# Mutations in a nanobody against a FeoA-like protein

The target is a ferrous iron transporter FeoA-like domain-containing protein from Verrucomicrobiota.

Target sequence, possibly one domain of the protein: MQATLDQPTDASNWSKLNHFNRGEKVRVRHLQGQESFCNRLREMGFCELSEVQILNNNGAMLCQVCGAKVCLSRQVADSILVSPSSC

Starting nanobody, numbered sequentially rather than by an antibody scheme: EVQLVESGGGLVQPGGSLRLSCAASGFTDANGQAIGWVRRAPGKGEELVARLLPFNGETSYADSVKGRFTISADISKNTAYLQMNSLRVEDTAVYYCARRDVFSAGPDDDFDYWGQGTLVTVSS

The two are predicted to dock like this:
């Protein structure tokens, strides 16, 4: 039985950034939203395949990306789909 | 120069409908702006009646207006709307449109830019 293989594609299995907590590393897979909003996220360092380090997730998402610390609201963080960067 | 200009207010009977518009100019990123409609009734404080996040389409409404009011926006025209149906006398107020950068710190209802307001009077 291949129920897990019949699941949606990798894009469908990606999780919102807000799902991850302090100490976790993730990789940007997709940005949800209008193009101009997504371009603003890319300017902040959230390009596809960029690595993001979660520093804190207590209400607002504090993370490190491209050498900078970025604080995002929950609603903005929900627009960033990621996958784990675990070894 | 940032500007928000409301229009569409007026006198309407209870049970009637109005559509408010808010034309915006001077913003560099319309999709990065939370859009709100706030009203002030005589003798009462401000009430956030509706909010829209254009980047994902999320909306929220005050309980007093749920099911009767609908917020929307046309990003290409940089214009927001509030459709008000089934109006009641207690909806009488000055209605303001407001905007906030979604990347700014602070509460979601702490708007940075405000229009001058448009009066809605619901009276028989």
């Amino acid at each position: 039985m291949q129920a897990t293989l019949d699941q949606p594609t990798d894009a469908s299995n990606w999780s919102k950034l807000n799902h991850f907590n302090r100490g976790e590393k993730v990789r940007v897979r997709h940005l949800q939203g209008q193009e101009s909003f997504c371009n603003r996220l890319r300017e902040m360092g959230f390009c596809e395949l960029s690595e993001v380090q979660i520093l804190n997730n207590n209400g607002a998402m504090l993370c490190q990306v491209c050498g900078a610390k970025v604080c995002l609201s929950r609603q903005v963080a929900d627009s960033i789909l990621v996958s784990p960067s675990s070894c | 120069e940032v500007q928000l200009v409301e229009s569409g207010g007026g006198l309407v009977q209870p049970g009637g409908s109005l559509r408010l518009s808010c034309a915006a100019s001077g913003f560099t990123d319309a999709n990065g702006q939370a859009i709100g409609w706030v009203r002030r009734a005589p003798g009462k404080g401000e009430e956030l009646v509706a909010r829209l996040l254009p980047f994902n389409g999320e909306t929220s409404y005050a309980d007093s207006v749920k099911g009767r009011f609908t917020i929307s926006a046309d990003i290409s025209k940089n214009t927001a709307y509030l459709q008000m149906n089934s109006l009641r006398v207690e909806d009488t107020a000055v209605y303001y449109c407001a905007r906030r950068d979604v990347f700014s710190a602070g509460p979601d209802d702490d708007f940075d830019y405000w229009g001058q307001g448009t009066l809605v009077t619901v009276s028989s």

All structures and binding outcomes here come from computed predictions, not from measurements.

1. Does A to V at position 105, in CDR3, give a better, worse or equivalent predicted binder? A better one. The starting nanobody cannot be placed reliably on the target, whereas the mutant rests V105 against the target's strand residues C71 and L72. Valine's extra methyl groups probably supply a hydrophobic foothold that alanine is too small to provide. This mutant becomes the working design.

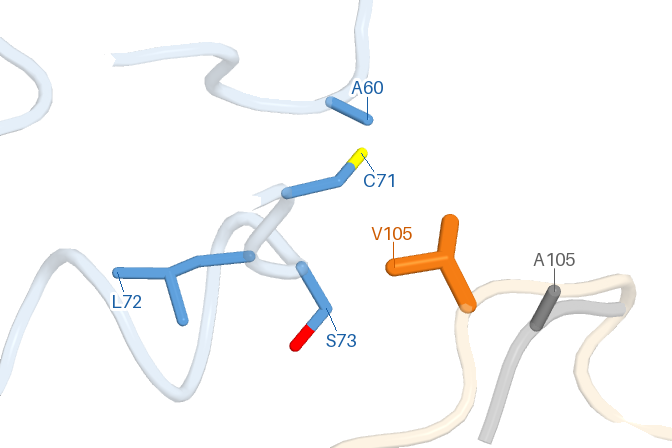
A to V at position 105 is shown near target A60, C71, L72 and S73, with the old side chain gray, the new one orange and target residues blue. These views use one predicted model apiece and draw its polar contacts as dashes; the text follows the consensus of the predictions, so the two can differ.

2. Could A to L at position 30, in CDR1, together with S to R at position 104, in CDR3, cost the binder some of its modelled grip? No, the predicted grip tightens. Neither position touches the target consistently before or after, so the contacts do not explain the gain, and neither mutation can be credited alone. Both are carried forward.

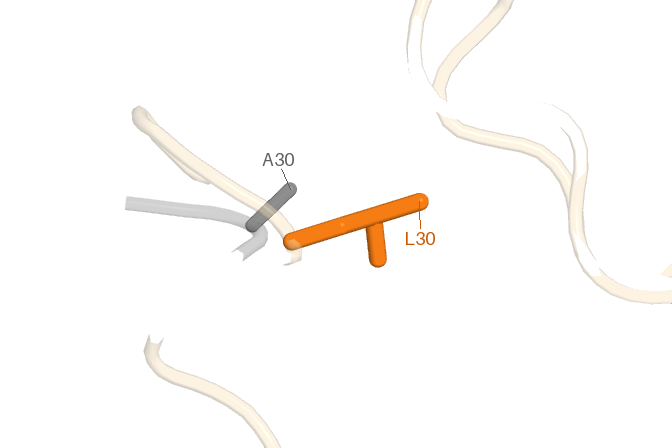
A to L at position 30 is shown, with no target residue near enough to draw.

3. Consider F to V at position 55, in CDR2. Does it raise, lower or preserve predicted binding? It lowers it sharply. The ring of binder F55 lies against the target's helical residues F37, Q75 and V76, and with valine the complex has no dependable arrangement. Valine is also hydrophobic, so the likely loss is the reach and broad face of the ring. The working design keeps F55.

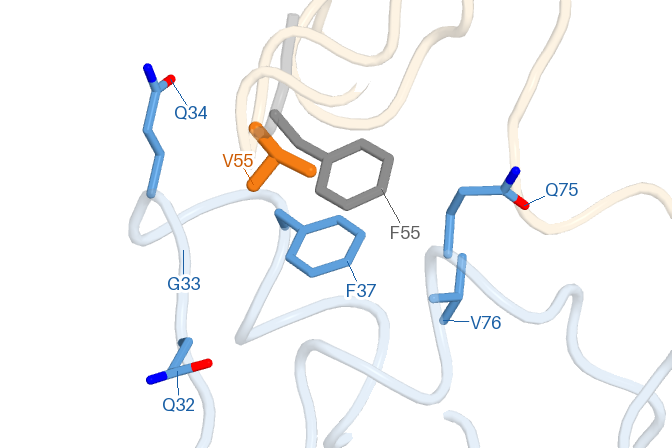
F to V at position 55 is shown with target residues including F37, Q75 and V76.

4. How does predicted affinity change with V to T at position 105? It falls. Threonine keeps valine's contacts with target C71 and L72 and also reaches S73. The two side chains are similar in shape, but threonine has a hydroxyl in place of a methyl, and burying that polar group against a nonpolar patch probably costs more than the added contact returns. V105 stays.

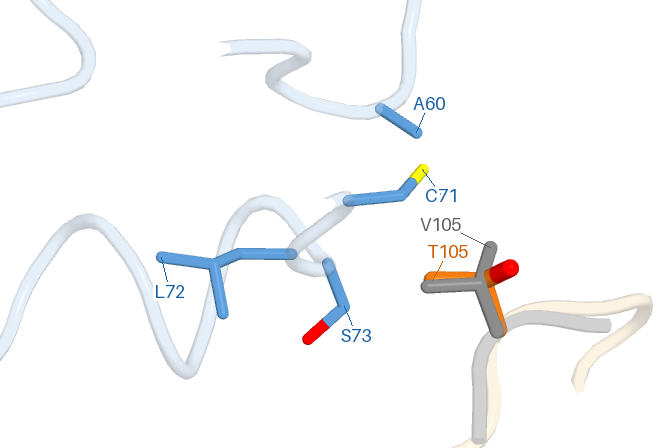
V to T at position 105 is shown beside target A60, C71, L72 and S73.

5. Would a mutant with Q to E at position 33, in CDR1, be expected to outcompete the working design? Yes, the prediction suggests it would. The mutation adds a negative charge with little change in size, but neither side chain has a lasting contact with the target, which leaves the improvement unexplained. E33 joins the working design.

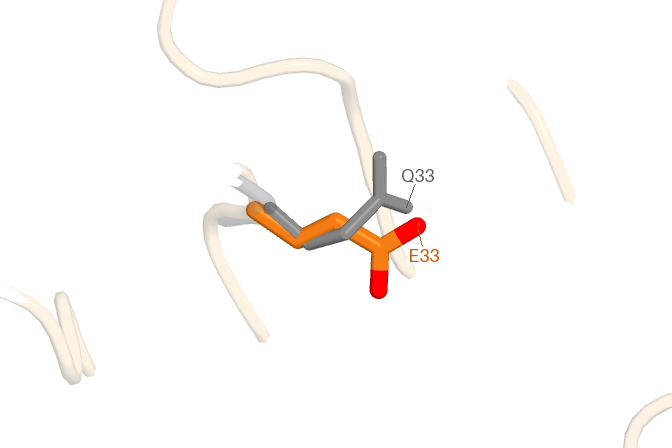
Q to E at position 33 is shown, with no target residue within drawing range.

6. With D to E at position 101, in CDR3, is the predicted binder better, worse or equivalent? Worse. Either acid forms a salt bridge with R40 on a target helix. Elsewhere, binder N31 gains a hydrogen bond to target S36, while binder V102 loses its contact with target V76. The longer glutamate may keep the bridge only by nudging its neighbors out of place. D101 is retained.

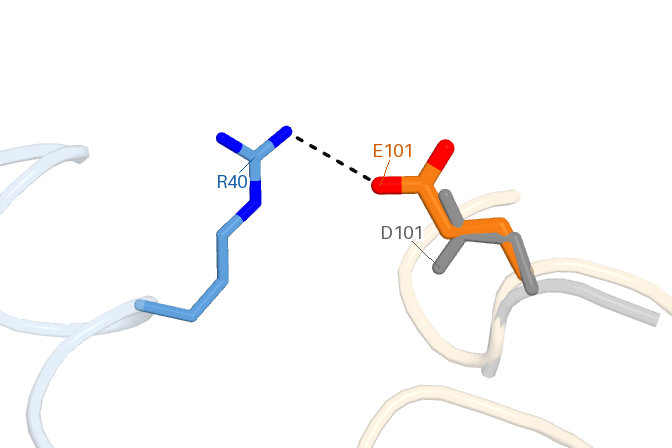
D to E at position 101 is shown with target R40.

7. Could G to L at position 32, in CDR1, loosen the binder's modelled hold? No, the predicted hold is firmer. Glycine has no consistent contact, whereas leucine settles against target F37, and binder E58 now meets target Q75 as well. Covering more of the aromatic ring with a nonpolar side chain is a plausible source of the gain. L32 is carried forward.

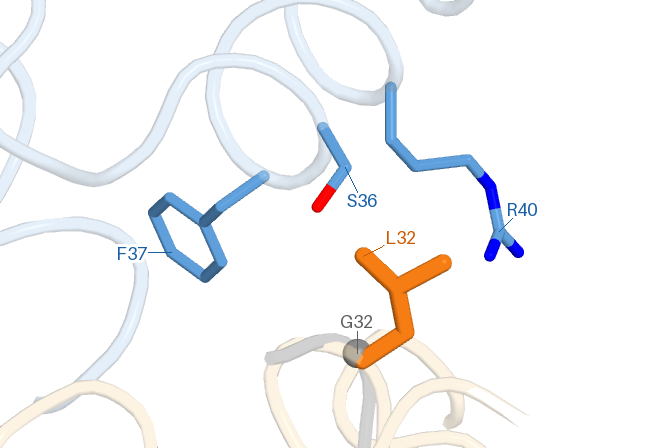
G to L at position 32 is shown near target S36, F37 and R40.

8. Consider V to A at position 102 together with V to A at position 105, both in CDR3. Is predicted binding raised, lowered or preserved? It is greatly lowered. Binder V102 sits against target V76, and binder V105 against target C71 and L72. In the mutant, A102 only grazes target S73 and V76, and A105 only grazes C71. The shorter side chains probably leave hydrophobic surface uncovered, although their shares of the loss cannot be separated. Both valines stay.

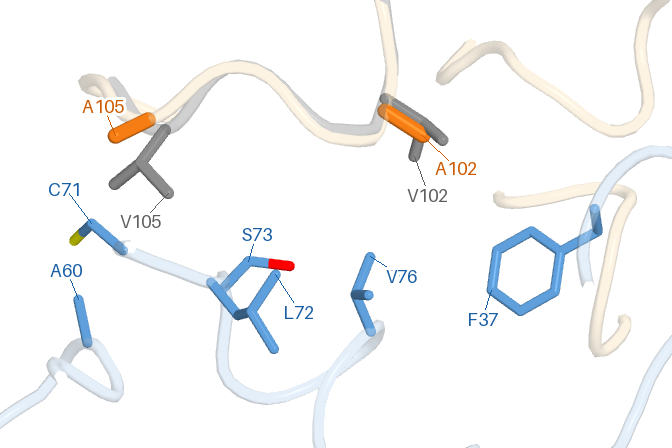
V to A at positions 102 and 105 is shown with target residues including C71, L72, S73 and V76.

9. What happens to predicted affinity with L to V at position 32? It holds about steady. Valine leans on target F37 as leucine does, which suggests that this spot rewards a nonpolar side chain without demanding an exact size. The working design keeps L32.

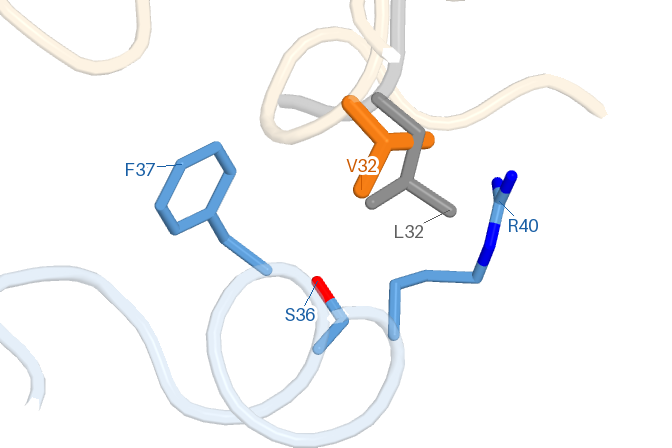
L to V at position 32 is shown near target S36, F37 and R40.

10. Would a mutant with D to A at position 101 be expected to beat the working design to the target? No, it is predicted to lose. The salt bridge with target R40 disappears, and alanine forms no regular contact in its place. Since glutamate also fares worse here, the position seems to need both the charge and the short reach of aspartate. D101 remains.

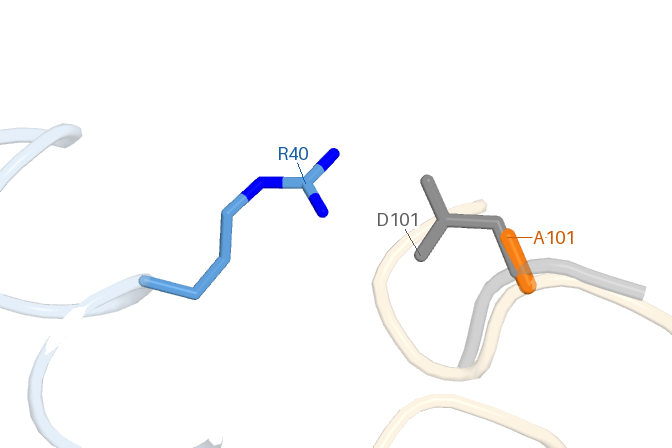
D to A at position 101 is shown with target R40.

11. Take D to I at position 29, in CDR1, with V to L at position 102. Is the predicted binder better, worse or equivalent? Far worse. In the working design, D29 hydrogen bonds to target S36 and V102 rests on target V76, but the mutant has no trustworthy placement. Isoleucine's side chain cannot make that hydrogen bond, and leucine may fit poorly in valine's space. Either or both could be responsible, and neither is kept.

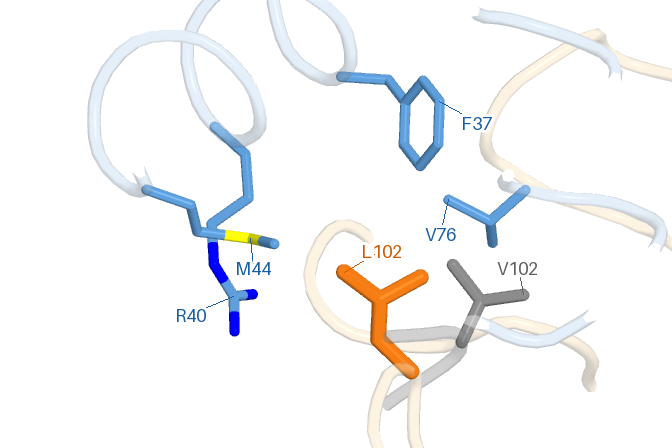
V to L at position 102 is shown with target F37, R40, M44 and V76.

12. Could N to Y at position 31, in CDR1, with E to R at position 58, in CDR2, weaken the modelled grip? No, the predicted grip stays much as before. Tyrosine touches target Q34 as asparagine does, and arginine still lies against target Q75, though without glutamate's hydrogen bond. Both target partners are uncharged and flexible, which may explain the tolerance, but opposing effects could also cancel. The working design is unchanged.

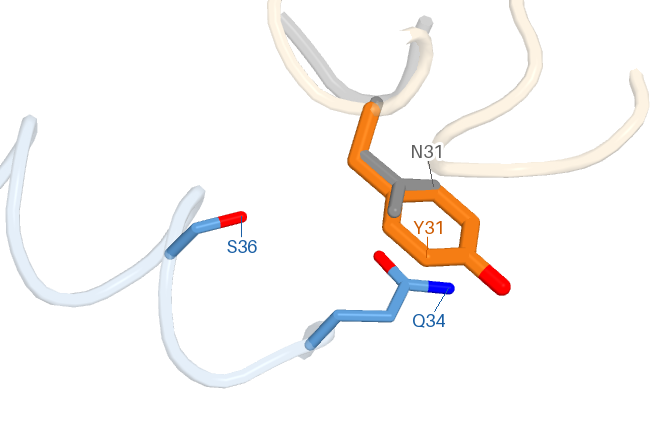
N to Y at position 31 is shown beside target Q34 and S36.

13. Consider D to T at position 29 with L to E at position 32. Does the pair raise, lower or preserve predicted binding? It lowers it by a wide margin. Binder T29 merely brushes target S36, where aspartate makes a hydrogen bond. Binder E32 gives up leucine's contact with target F37 and instead lies along target R40, forming a salt bridge. Binder N31 gains a hydrogen bond to target S36 and binder V102 reaches target F37, but binder E58 loses both its hydrogen bond and its packing with target Q75. The new contacts apparently cannot repay the lost ones, though the blame cannot be assigned to one mutation. Both are dropped.

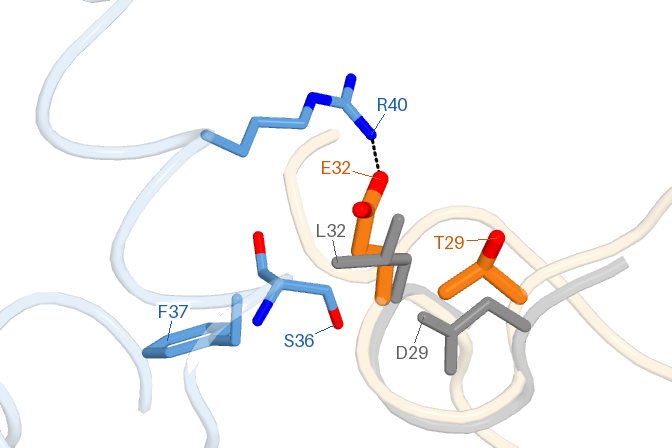
D to T at position 29 and L to E at position 32 are shown with target S36, F37 and R40.

14. How does predicted affinity respond to L to I at position 53, in CDR2? It falls. Both isomers touch target Q75, so the contacts offer no clear reason. Isoleucine branches closer to the backbone and may sit less comfortably in this part of the loop. L53 stays.

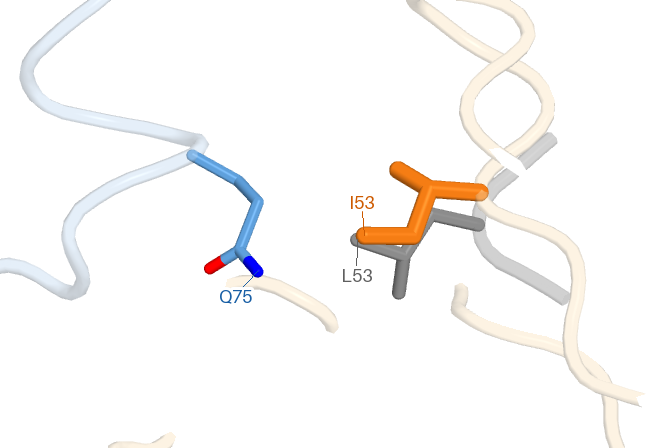
L to I at position 53 is shown with target Q75.

15. Would a mutant with F to Q at position 103, in CDR3, be expected to outcompete the working design? No, it is predicted to lose heavily. Binder F103 nestles among the target's helical residues F37, R40, L41, M44 and V76, and the glutamine mutant finds no convincing position on the target. A polar amide is probably a poor substitute for an aromatic ring on this largely hydrophobic surface. F103 is retained.

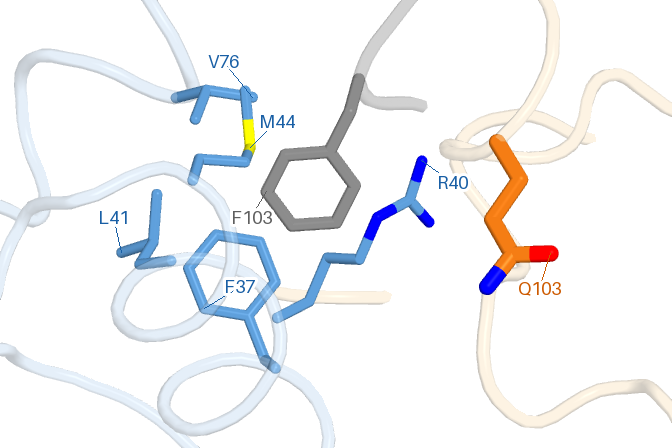
F to Q at position 103 is shown overlaid on the working design's pose, with target F37, R40, L41, M44 and V76.

16. Does F to R at position 103 give a better, worse or equivalent predicted binder? A far worse one. The ring's contacts with target F37, R40, L41, M44 and V76 give way to a complex that cannot be modelled with confidence. Arginine has bulk, but it would bring a positive charge into nonpolar surroundings next to target R40. Together with the glutamine result, this suggests a need for hydrophobic, perhaps specifically aromatic, character. F103 stays.

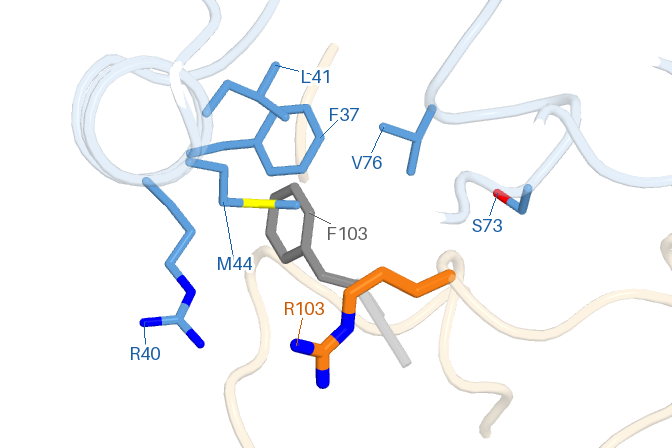
F to R at position 103 is shown with target F37, R40, L41, M44, S73 and V76.

The best design overall is mutant 7, which has a confidently modelled interface and is predicted to bind far better than the starting nanobody. It carries A to L at position 30, G to L at position 32, Q to E at position 33, S to R at position 104 and A to V at position 105.

Final sequence: EVQLVESGGGLVQPGGSLRLSCAASGFTDLNLEAIGWVRRAPGKGEELVARLLPFNGETSYADSVKGRFTISADISKNTAYLQMNSLRVEDTAVYYCARRDVFRVGPDDDFDYWGQGTLVTVSS

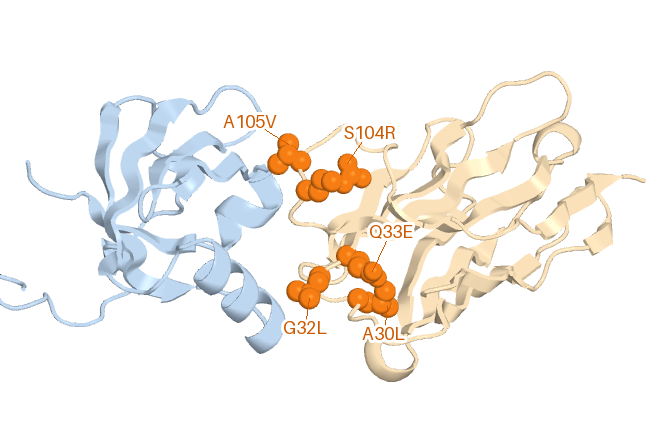
The whole final complex is shown with the target pale blue, the binder pale orange and the side chains that differ from the start as orange spheres.

Against this target, the predictions favor a hydrophobic center built on two aromatic binder residues: F103 among target F37, R40, L41, M44 and V76, and F55 against target F37, Q75 and V76. Around it, they favor valine at binder position 105 on the target's C71 and L72, leucine or valine at 32 on target F37, and leucine over isoleucine at 53 beside target Q75. Aspartate is preferred at 101, where it pairs with target R40.

Binder D29, on target S36, and V102, on target V76, look worth keeping, while binder positions 31 and 58 appear more permissive, although all four are changed only in double mutants. Binder E33 and the pair L30 and R104 help in the predictions without an evident contact. The predictions argue against shrinking F55 or V105, putting polar side chains at 103 or 105, lengthening or neutralizing D101, and assuming that a new salt bridge will make up for lost packing and hydrogen bonds.